The target is a toxin from Cyanobacteriota.

Target sequence: MSQRYVIAIQASRDIESIADYLANNSGFDAADRFTINLTKKFRKLTRFPNIGRRRDELSSGLRSLPFETYLIFYRSTSEEIEIARVVNGYQDLEAFRTYALTEDPK

Starting antibody Fv, numbered sequentially along each chain: VH: QVQLVQSGAEVKKPGSSVKVSCKASGYTFTKYGISWVRQAPGQGLEWIGGIDDPDDDTNYNAKFQGRVTITVDKSTTTAYMELSSLRSEDTAVYFCARYEISDDALYFDVWGQGTTVTVSS VL: DIQMTQSPSSLSASVGDRVTITCKASQSIFDDLAWYQQKPGKAPKFLIYAASTLASGVPDRFSGSGSGTDFTLTISSLQPEDFATYFCQQYLFFPLTFGQGTKLEIK

Predicted complex (target, then binder):
């Protein structure tokens, strides 16, 4: 059974912010490669949902997967992968812990 | 018995390439990825990159991006690392090591014996 | 890149001693830390993952602790076979990085 993936609103904002940064500082080709490679990684997660490290200490059911200098945070159910956040390597992960514990507005 | 057996020592000139092999046996090859780690004489350990199987995804340390290629031959359960444009500072022992592809596993439970690569003019 | 800094760089100890080695990450890595033992001319040997979980077959005189940025490896009663160099490794972010090593020598 194949899963599908969905992108939570916070993750969509994360991805847009990274892509905009790359376009402004490294050119549109860099932003396009980021988006393409990130999408490939999301599709891999639908086939192999357990490749990410469990992060139940941050939020129940959460997993993380490194991608380039970023971390993909996601949850997996029997039907879908939810991409929760995509964070860069300069973010304070303790501050991200605060974000992860706040209620998702959606 | 889980084993990673590497090819023998190499002596190379600057500007050339080296290809080190790592033959895996004793486990389900597709459940584990292979990383390459080097150790210069008297120095610590430096991660070069790795490849996982099922999609042959590679991750490289940016320090080696453009000079390193990591591949796998599933039919012989052998991983390869090719490092090009060799310099004297590439002189090191090169290890292969496996990691479990699933959950929480980017650490290396089994290592090859190491391959000494010497780059000298 | 996340820098891993070990202390001390080397130490001398006697059989039966309690030894503590520290590892500090340049930013939080949660508990994504492994420890390895390496003897001269040999490959590293896997000891600990997730900061504190012993690998299969590792004697329980070895223990690990810590989270965030500060981690320790402890050997509660040193045995002759424990004289080696010890490395920590983080595995939260690429590139995977190792500490510079701590050489444990016989006194």
């Amino acid at each position: 059974m194949s899963q599908r993936y969905v992108i939570a609103i916070q993750a969509s904002r994360d991805i847009e912010s990274i892509a905009d940064y790359l376009a402004n500082n490294s050119g549109f080709d860099a932003a396009d490669r980021f988006t393409i490679n990130l999408t490939k990684k999301f599709r891999k997660l639908t086939r192999f949902p357990n490749i990410g490290r469990r992060r139940d200490e941050l939020s129940s059911g959460l997993r993380s997967l490194p991608f380039e200098t970023y971390l993909i945070f996601y949850r997996s159910t029997s039907e879908e992968i939810e991409i929760a956040r995509v964070v860069n390597g300069y973010q304070d992960l303790e501050a991200f812990r605060t974000y992860a514990l706040t209620e998702d507005p959606k | 018995q889980v084993q990673l057996v590497q090819s023998g020592a190499e002596v190379k000139k600057p500007g050339s390439s080296v290809k080190v092999s790592c033959k895996a046996s004793g486990y389900t090859f597709t459940k584990y990825g292979i990383s390459w780690v080097r150790q210069a004489p008297g120095q610590g350990l430096e991660w070069i990159g790795g490849i996982d199987d099922p999609d042959d995804d590679t991750n490289y340390n940016a320090k080696f991006q453009g000079r390193v290629t990591i591949t796998v031959d599933k039919s012989t359960t052998t991983a390869y690392m090719e490092l090009s444009s060799l310099r004297s500072e590439d002189t090191a022992v090169y290890f292969c090591a496996r990691y479990e592809i699933s959950d929480d596993a980017l650490y290396f439970d089994v290592w090859g014996q190491g391959t000494t690569v010497t780059v000298s003019s | 890149d996340i820098q891993m800094t070990q202390s001390p760089s080397s130490l001398s100890a006697s059989v039966g001693d309690r030894v503590t080695i520290t590892c500090k990450a340049s930013q939080s890595i949660f508990d994504d830390l492994a420890w390895y033992q390496q003897k001269p001319g040999k490959a590293p040997k896997f000891l600990i993952y997730a900061a504190s979980t012993l690998a299969s077959g590792v004697p329980d005189r070895f223990s690990g602790s810590g989270s965030g940025t500060d981690f320790t490896l402890t050997i509660s009663s040193l045995q002759p076979e424990d004289f080696a160099t010890y490395f920590c490794q983080q595995y939260l972010f690429f590139p995977l990085t190792f500490g510079q090593g701590t050489k444990l020598e016989i006194k």

All structures and outcomes here are model predictions, not experimental results.

Step 1 is VL L92F, in CDR-L3, where the leucine rests against target Leu71. Here the mutation sharply lowers predicted binding. The variant has no reliable modelled pose, so its contacts cannot be read, but the site may lack room for a rigid aromatic ring. The starting sequence remains the working design.

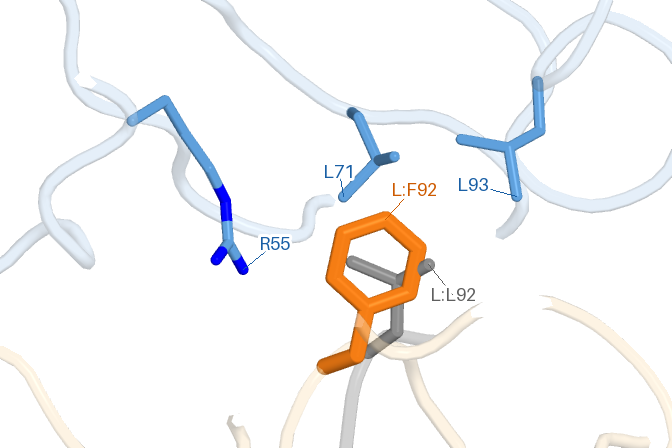
VL L92F near target Arg55, Leu71 and Leu93, with the old side chain gray, the new one orange and target residues blue. These views use one predicted model apiece and draw its polar contacts as dashes; some don't hold up in repeat predictions, and the text doesn't count them.

Step 2, VL L92T, puts a smaller, partly polar residue in place of that same leucine beside target Leu71. The predicted outcome, compared with the working design, is a wash. Threonine still reaches target Leu71, which suggests that a compact side chain supplies enough contact here. The leucine stays.

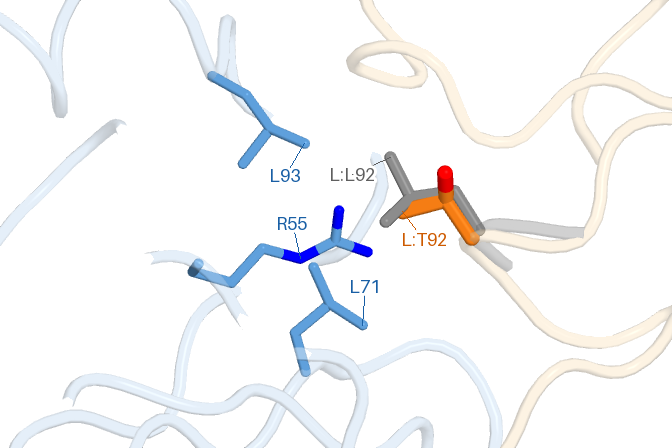
VL L92T beside target Arg55, Leu71 and Leu93.

Step 3 is VL F30R, in CDR-L1, whose phenylalanine lies against target Arg55, Leu58 and Leu93. The binder bearing it is predicted to stick far less well than the working design. No dependable pose emerges. Arginine probably gives up hydrophobic packing while bringing a positive charge close to target Arg55, and it is not kept.

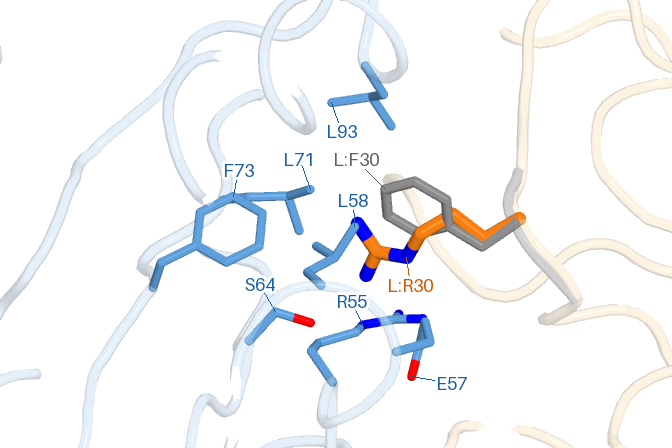
VL F30R, laid onto the earlier design's pose, near target Arg55, Glu57, Leu58 and Leu93.

Step 4, VL F30S, swaps the same ring, against the same target patch, for a small hydroxyl side chain. What it produces is much weaker predicted binding, again without a trustworthy pose. Since serine is uncharged, the lost ring is the simplest explanation for both results. VL Phe30 stays.

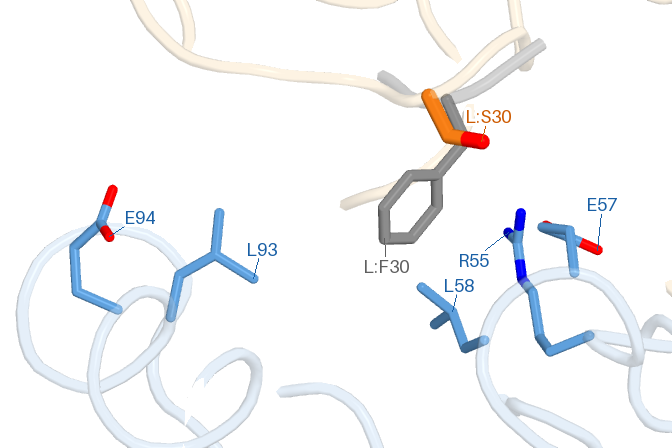
VL F30S with target Arg55, Leu58, Leu93 and Glu94.

Step 5 combines VH D104Y in CDR-H3 with VL F93V in CDR-L3. The aspartate lies against target Arg53 and forms a salt bridge with it, while the phenylalanine contacts target Leu71, Gly89 and Leu93. Here the pair greatly raises predicted binding and enters the working design.

VH Tyr104 makes a backbone-to-backbone hydrogen bond with target Ile51 and sits against target Ile51, Leu65 and Pro66. VL Val93 keeps target Leu71 and Gly89, trading Leu93 for Tyr90. Elsewhere, VL Ile2 also meets target Tyr90, VH Asp55 pairs with target Lys44, and VH Asp103 gains a backbone hydrogen bond with target Ile51. Both loops may be seating better, but neither mutation can be credited alone.

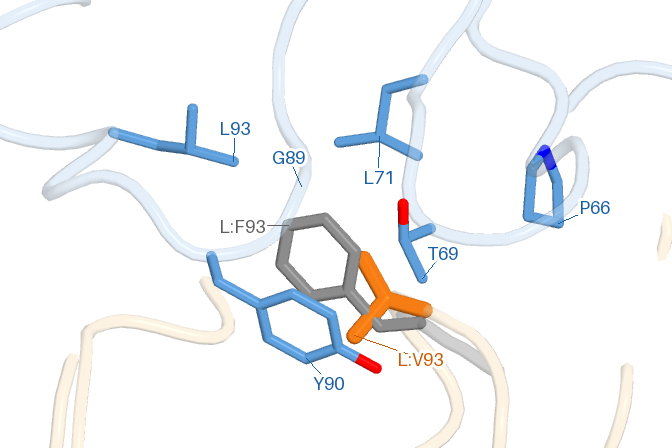
VL F93V among target Leu71, Gly89, Tyr90 and Leu93.

Step 6 is VL D32F, replacing a CDR-L1 aspartate that forms salt bridges with target Arg53 and Arg55. The predicted outcome against the working design is a large loss. The variant cannot be placed on the target with confidence. A neutral ring presumably leaves both arginines short of a countercharge, and the aspartate is retained.

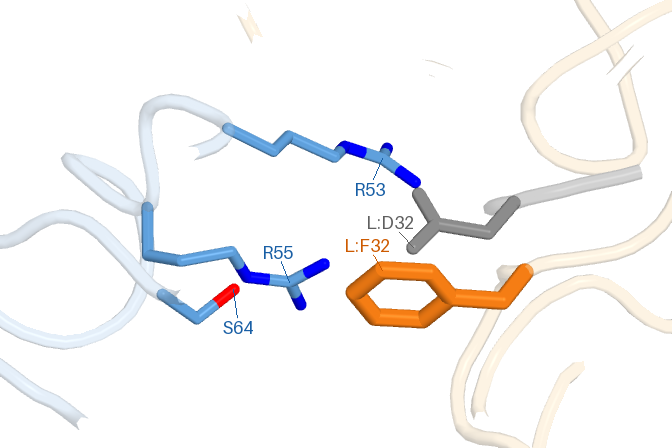
VL D32F near target Arg53, Arg55 and Ser64.

Step 7, VH D57L, changes a CDR-H2 aspartate paired with target Lys41 and Lys44. This binder is expected to stick far worse than the working design. Leucine touches target Lys44, but both salt bridges go, and neighbouring VH Asp55 loses its hold on target Lys44 and Phe48. Nonpolar contact seems a poor substitute for charge pairing here, so the mutation is dropped.

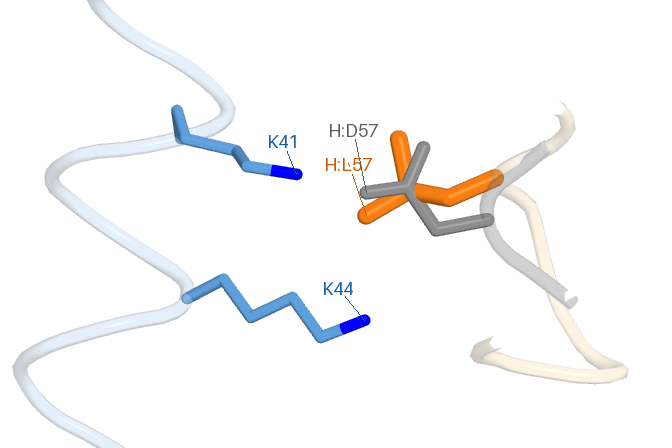
VH D57L beside target Lys41 and Lys44.

Step 8 is VH D55W, in the same loop. This aspartate contacts target Phe48 and forms salt bridges with target Lys44 and Arg47. What the mutation produces is weaker predicted binding. Tryptophan lies against target Phe48 and Ile51, but the salt bridges vanish and VH Pro54 loses its own contact with target Phe48. The added surface apparently does not repay those losses, and the aspartate stays.

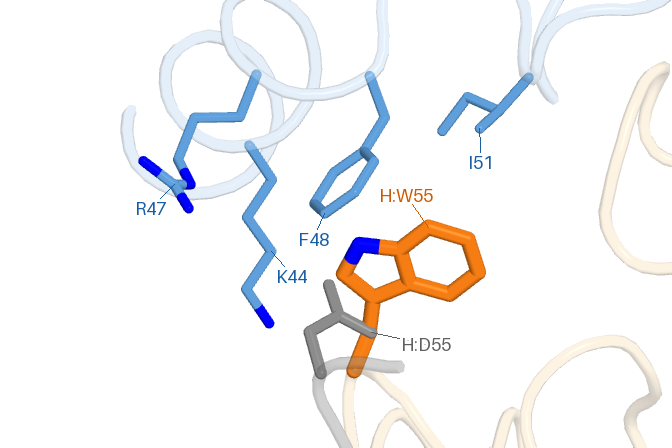
VH D55W with target Lys44, Arg47, Phe48 and Ile51.

Step 9 pairs VH S102K with VL F94H. The CDR-H3 serine only grazes target Asn50 and Ile51, while the CDR-L3 phenylalanine rests on target Pro66 and hydrogen bonds through its backbone to target Tyr90. Here the pair lowers predicted binding and is set aside. The contacts are unchanged, so they do not explain the result. Either a lysine near a basic target surface or a more polar ring on the proline could be responsible.

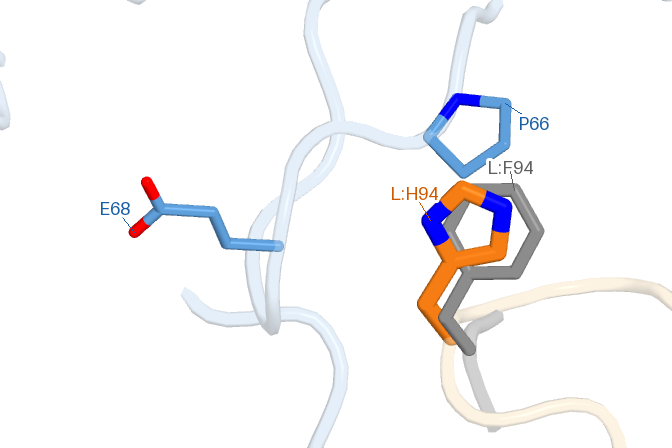
VL F94H near target Pro66 and Glu68.

Step 10 is VH N59W, at a CDR-H2 asparagine that just brushes target Lys41. Relative to the working design, the computed outcome is a large loss. Tryptophan makes no closer contact, while three others disappear: VH Asp55 with target Phe48, VL Ser28 with target Glu94, and the packing of VL Asp32 against target Arg53. Its bulk may shift how the whole Fv sits. The asparagine stays.

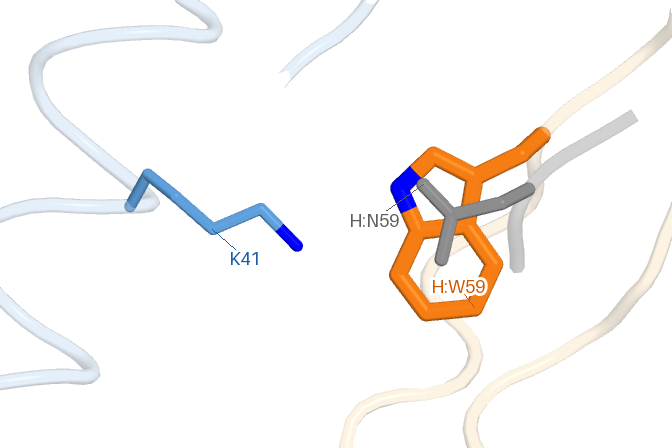
VH N59W beside target Lys41.

Step 11, VH D53V, alters a CDR-H2 aspartate with no consistent target contact. The binder bearing it is predicted to stick better than the working design, and the mutation is carried forward. Valine makes no lasting contact either, so the interface offers no direct explanation. It might favor a useful loop shape or ease repulsion within this aspartate-rich loop.

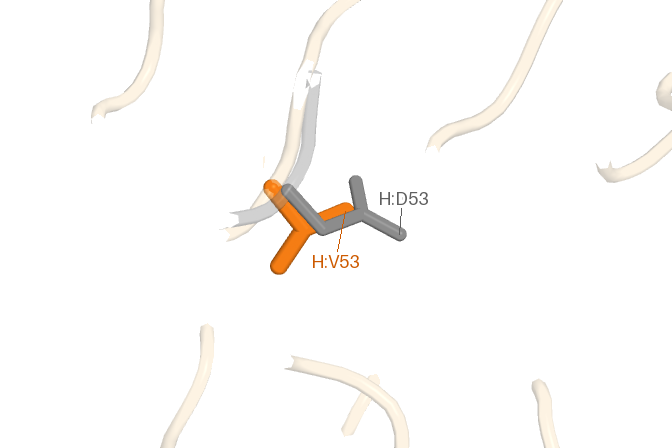
VH D53V, with no target residue close enough to be drawn.

Step 12 is VH Y104G, removing the ring that lies against target Ile51, Leu65 and Pro66. What it produces is tighter predicted binding, and it joins the working design. Glycine gives up that packing but keeps the backbone hydrogen bond to target Ile51. VH Asp103 now settles against target Arg53, although VH Asp55 loses touch with target Phe48. Backbone placement may matter more here than side-chain surface, with glycine's flexibility helping its neighbour fit.

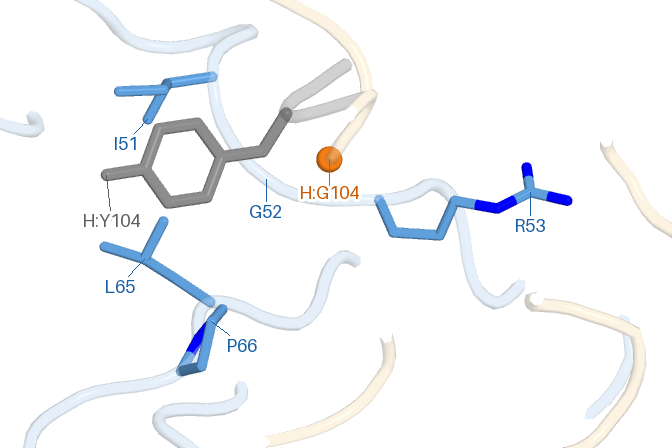
VH Y104G with target Ile51, Arg53, Leu65 and Pro66.

Step 13, VH D103I, changes that neighbour. The aspartate forms salt bridges with target Arg53, Arg54 and Arg63, and hydrogen bonds with the backbone of target Asn50, Ile51 and Arg54. Here the mutation lowers predicted binding. Isoleucine merely skims target Asn50, and VH Gly104 loses its backbone bond too. The carboxylate probably holds the loop in register with the target, and it is kept.

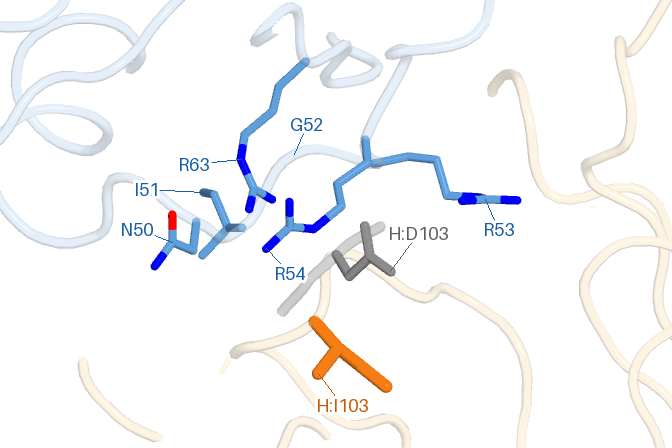
VH D103I among target Asn50, Ile51, Arg53, Arg54 and Arg63.

Step 14 combines VH D55T and VL F94L. The aspartate currently pairs with target Lys44, and the phenylalanine rests on target Pro66. The predicted outcome against the working design is a large loss, so neither is adopted. Threonine contacts target Phe48 instead of Lys44, leucine preserves the proline contact and the backbone bond to target Tyr90, and VH Asp103 loses its salt bridge to target Arg54. Lost charge pairing is a plausible cause, though the missing ring may also matter.

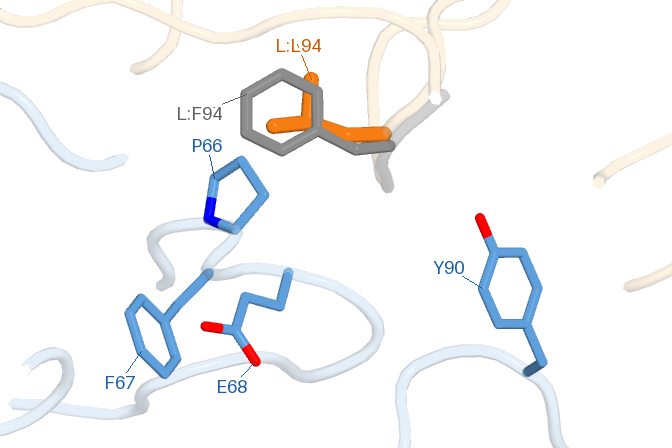
VL F94L near target Pro66, Phe67, Glu68 and Tyr90.

Step 15 brings together VH I101F and VL D31E. The CDR-H3 isoleucine touches target Ile51, while the CDR-L1 aspartate pairs with target Arg53 but sits near the like charge of target Glu57. This binder is predicted to stick about as well as the working design, which stays as it is.

The new ring extends to target Lys44 and Phe48 as well as Ile51. Glutamate, however, loses the salt bridge while remaining near target Glu57, and VH Asp103 loses its backbone bond to target Ile51. Gains and losses may cancel.

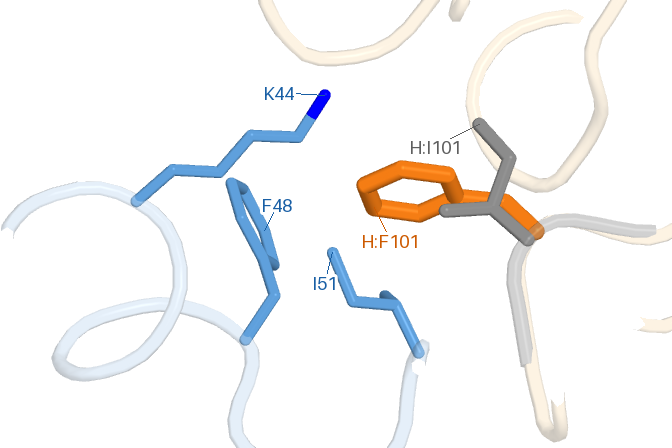
VH I101F with target Lys44, Phe48 and Ile51.

Step 16 applies VL F30S to the current working design, where the ring contacts target Arg55, Leu58, Leu93 and Glu94. What it produces is, again, much weaker predicted binding. Serine hardly reaches the target, and across the interface VH Ile101 loses target Ile51 and VH Asp103 loses target Arg53. This suggests that the ring helps position the entire Fv, and it stays.

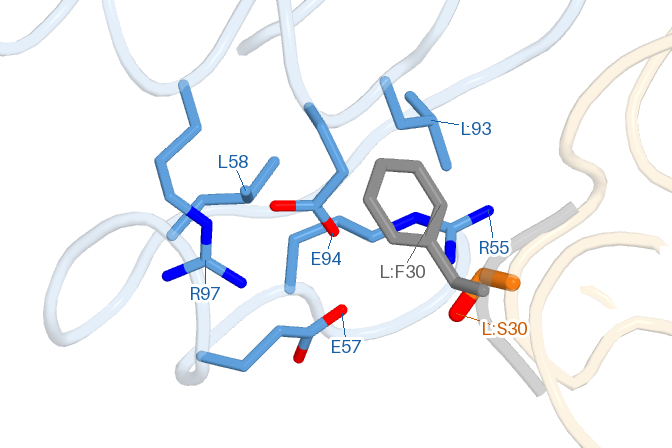
VL F30S near target Arg55, Glu57, Leu58, Leu93 and Glu94.

Step 17 is VH S102T, at the serine in glancing contact with target Asn50 and Ile51. Here the mutation keeps predicted binding about steady. Threonine adds a hydrogen bond to the backbone of target Asn50, but that may only replace a bond to water. It is not carried forward.

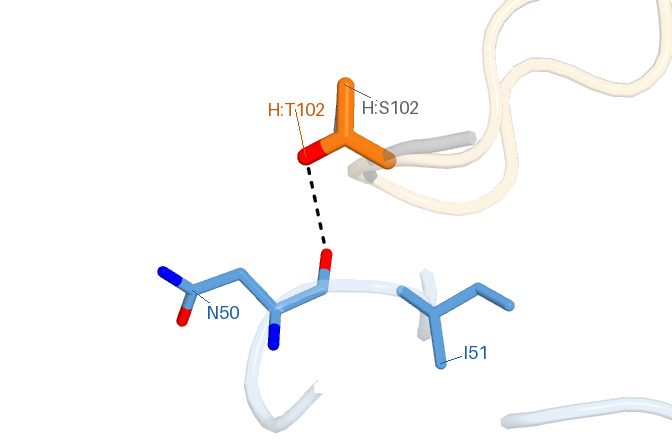
VH S102T beside target Asn50 and Ile51.

The best-ranked design is the one from step 12, predicted to bind far better than the start. It differs from the starting sequence by VH D53V, VH D104G and VL F93V.

Its sequence: VH: QVQLVQSGAEVKKPGSSVKVSCKASGYTFTKYGISWVRQAPGQGLEWIGGIDVPDDDTNYNAKFQGRVTITVDKSTTTAYMELSSLRSEDTAVYFCARYEISDGALYFDVWGQGTTVTVSS VL: DIQMTQSPSSLSASVGDRVTITCKASQSIFDDLAWYQQKPGKAPKFLIYAASTLASGVPDRFSGSGSGTDFTLTISSLQPEDFATYFCQQYLVFPLTFGQGTKLEIK

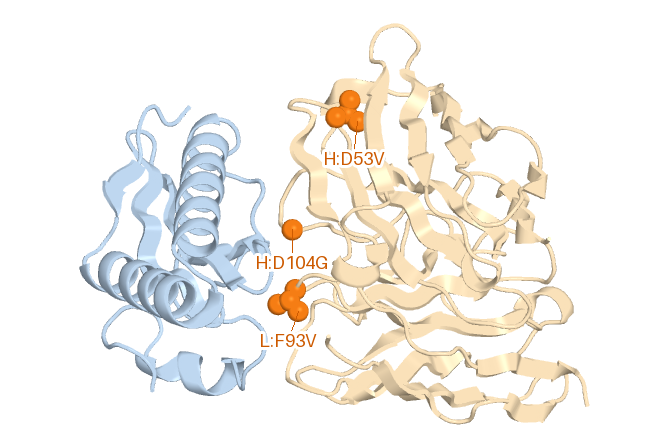
The whole final complex, with the target pale blue, the binder pale orange and the side chains that differ from the start as orange spheres.

The predictions favor a binder that meets this target's basic surface with well-placed acids. VH Asp52, Asp55 and Asp57 gather around target Lys44, with VH Asp57 also reaching target Lys41. VH Asp103 engages target Arg53, Arg54 and Arg63, and VL Asp32 engages target Arg53 and Arg55. Placement appears to count for more than net charge, since VH position 53, which has no target partner, does better as valine.

For the nonpolar patches, the models favor phenylalanine at VL 30 against target Leu58 and Leu93, and leucine or threonine at VL 92 against target Leu71. Valine at VL 93 and phenylalanine at VL 94 belong to the best design, though both positions vary only in paired mutations. At VH 104, glycine is preferred to tyrosine and preserves the backbone pairing with target Ile51.

The changes to avoid, on these predictions, are removing the VL Phe30 ring, adding a bulky aromatic at VL 92 or VH 59, and trading the aspartates at VL 32 or VH 55, 57 and 103 for hydrophobic side chains.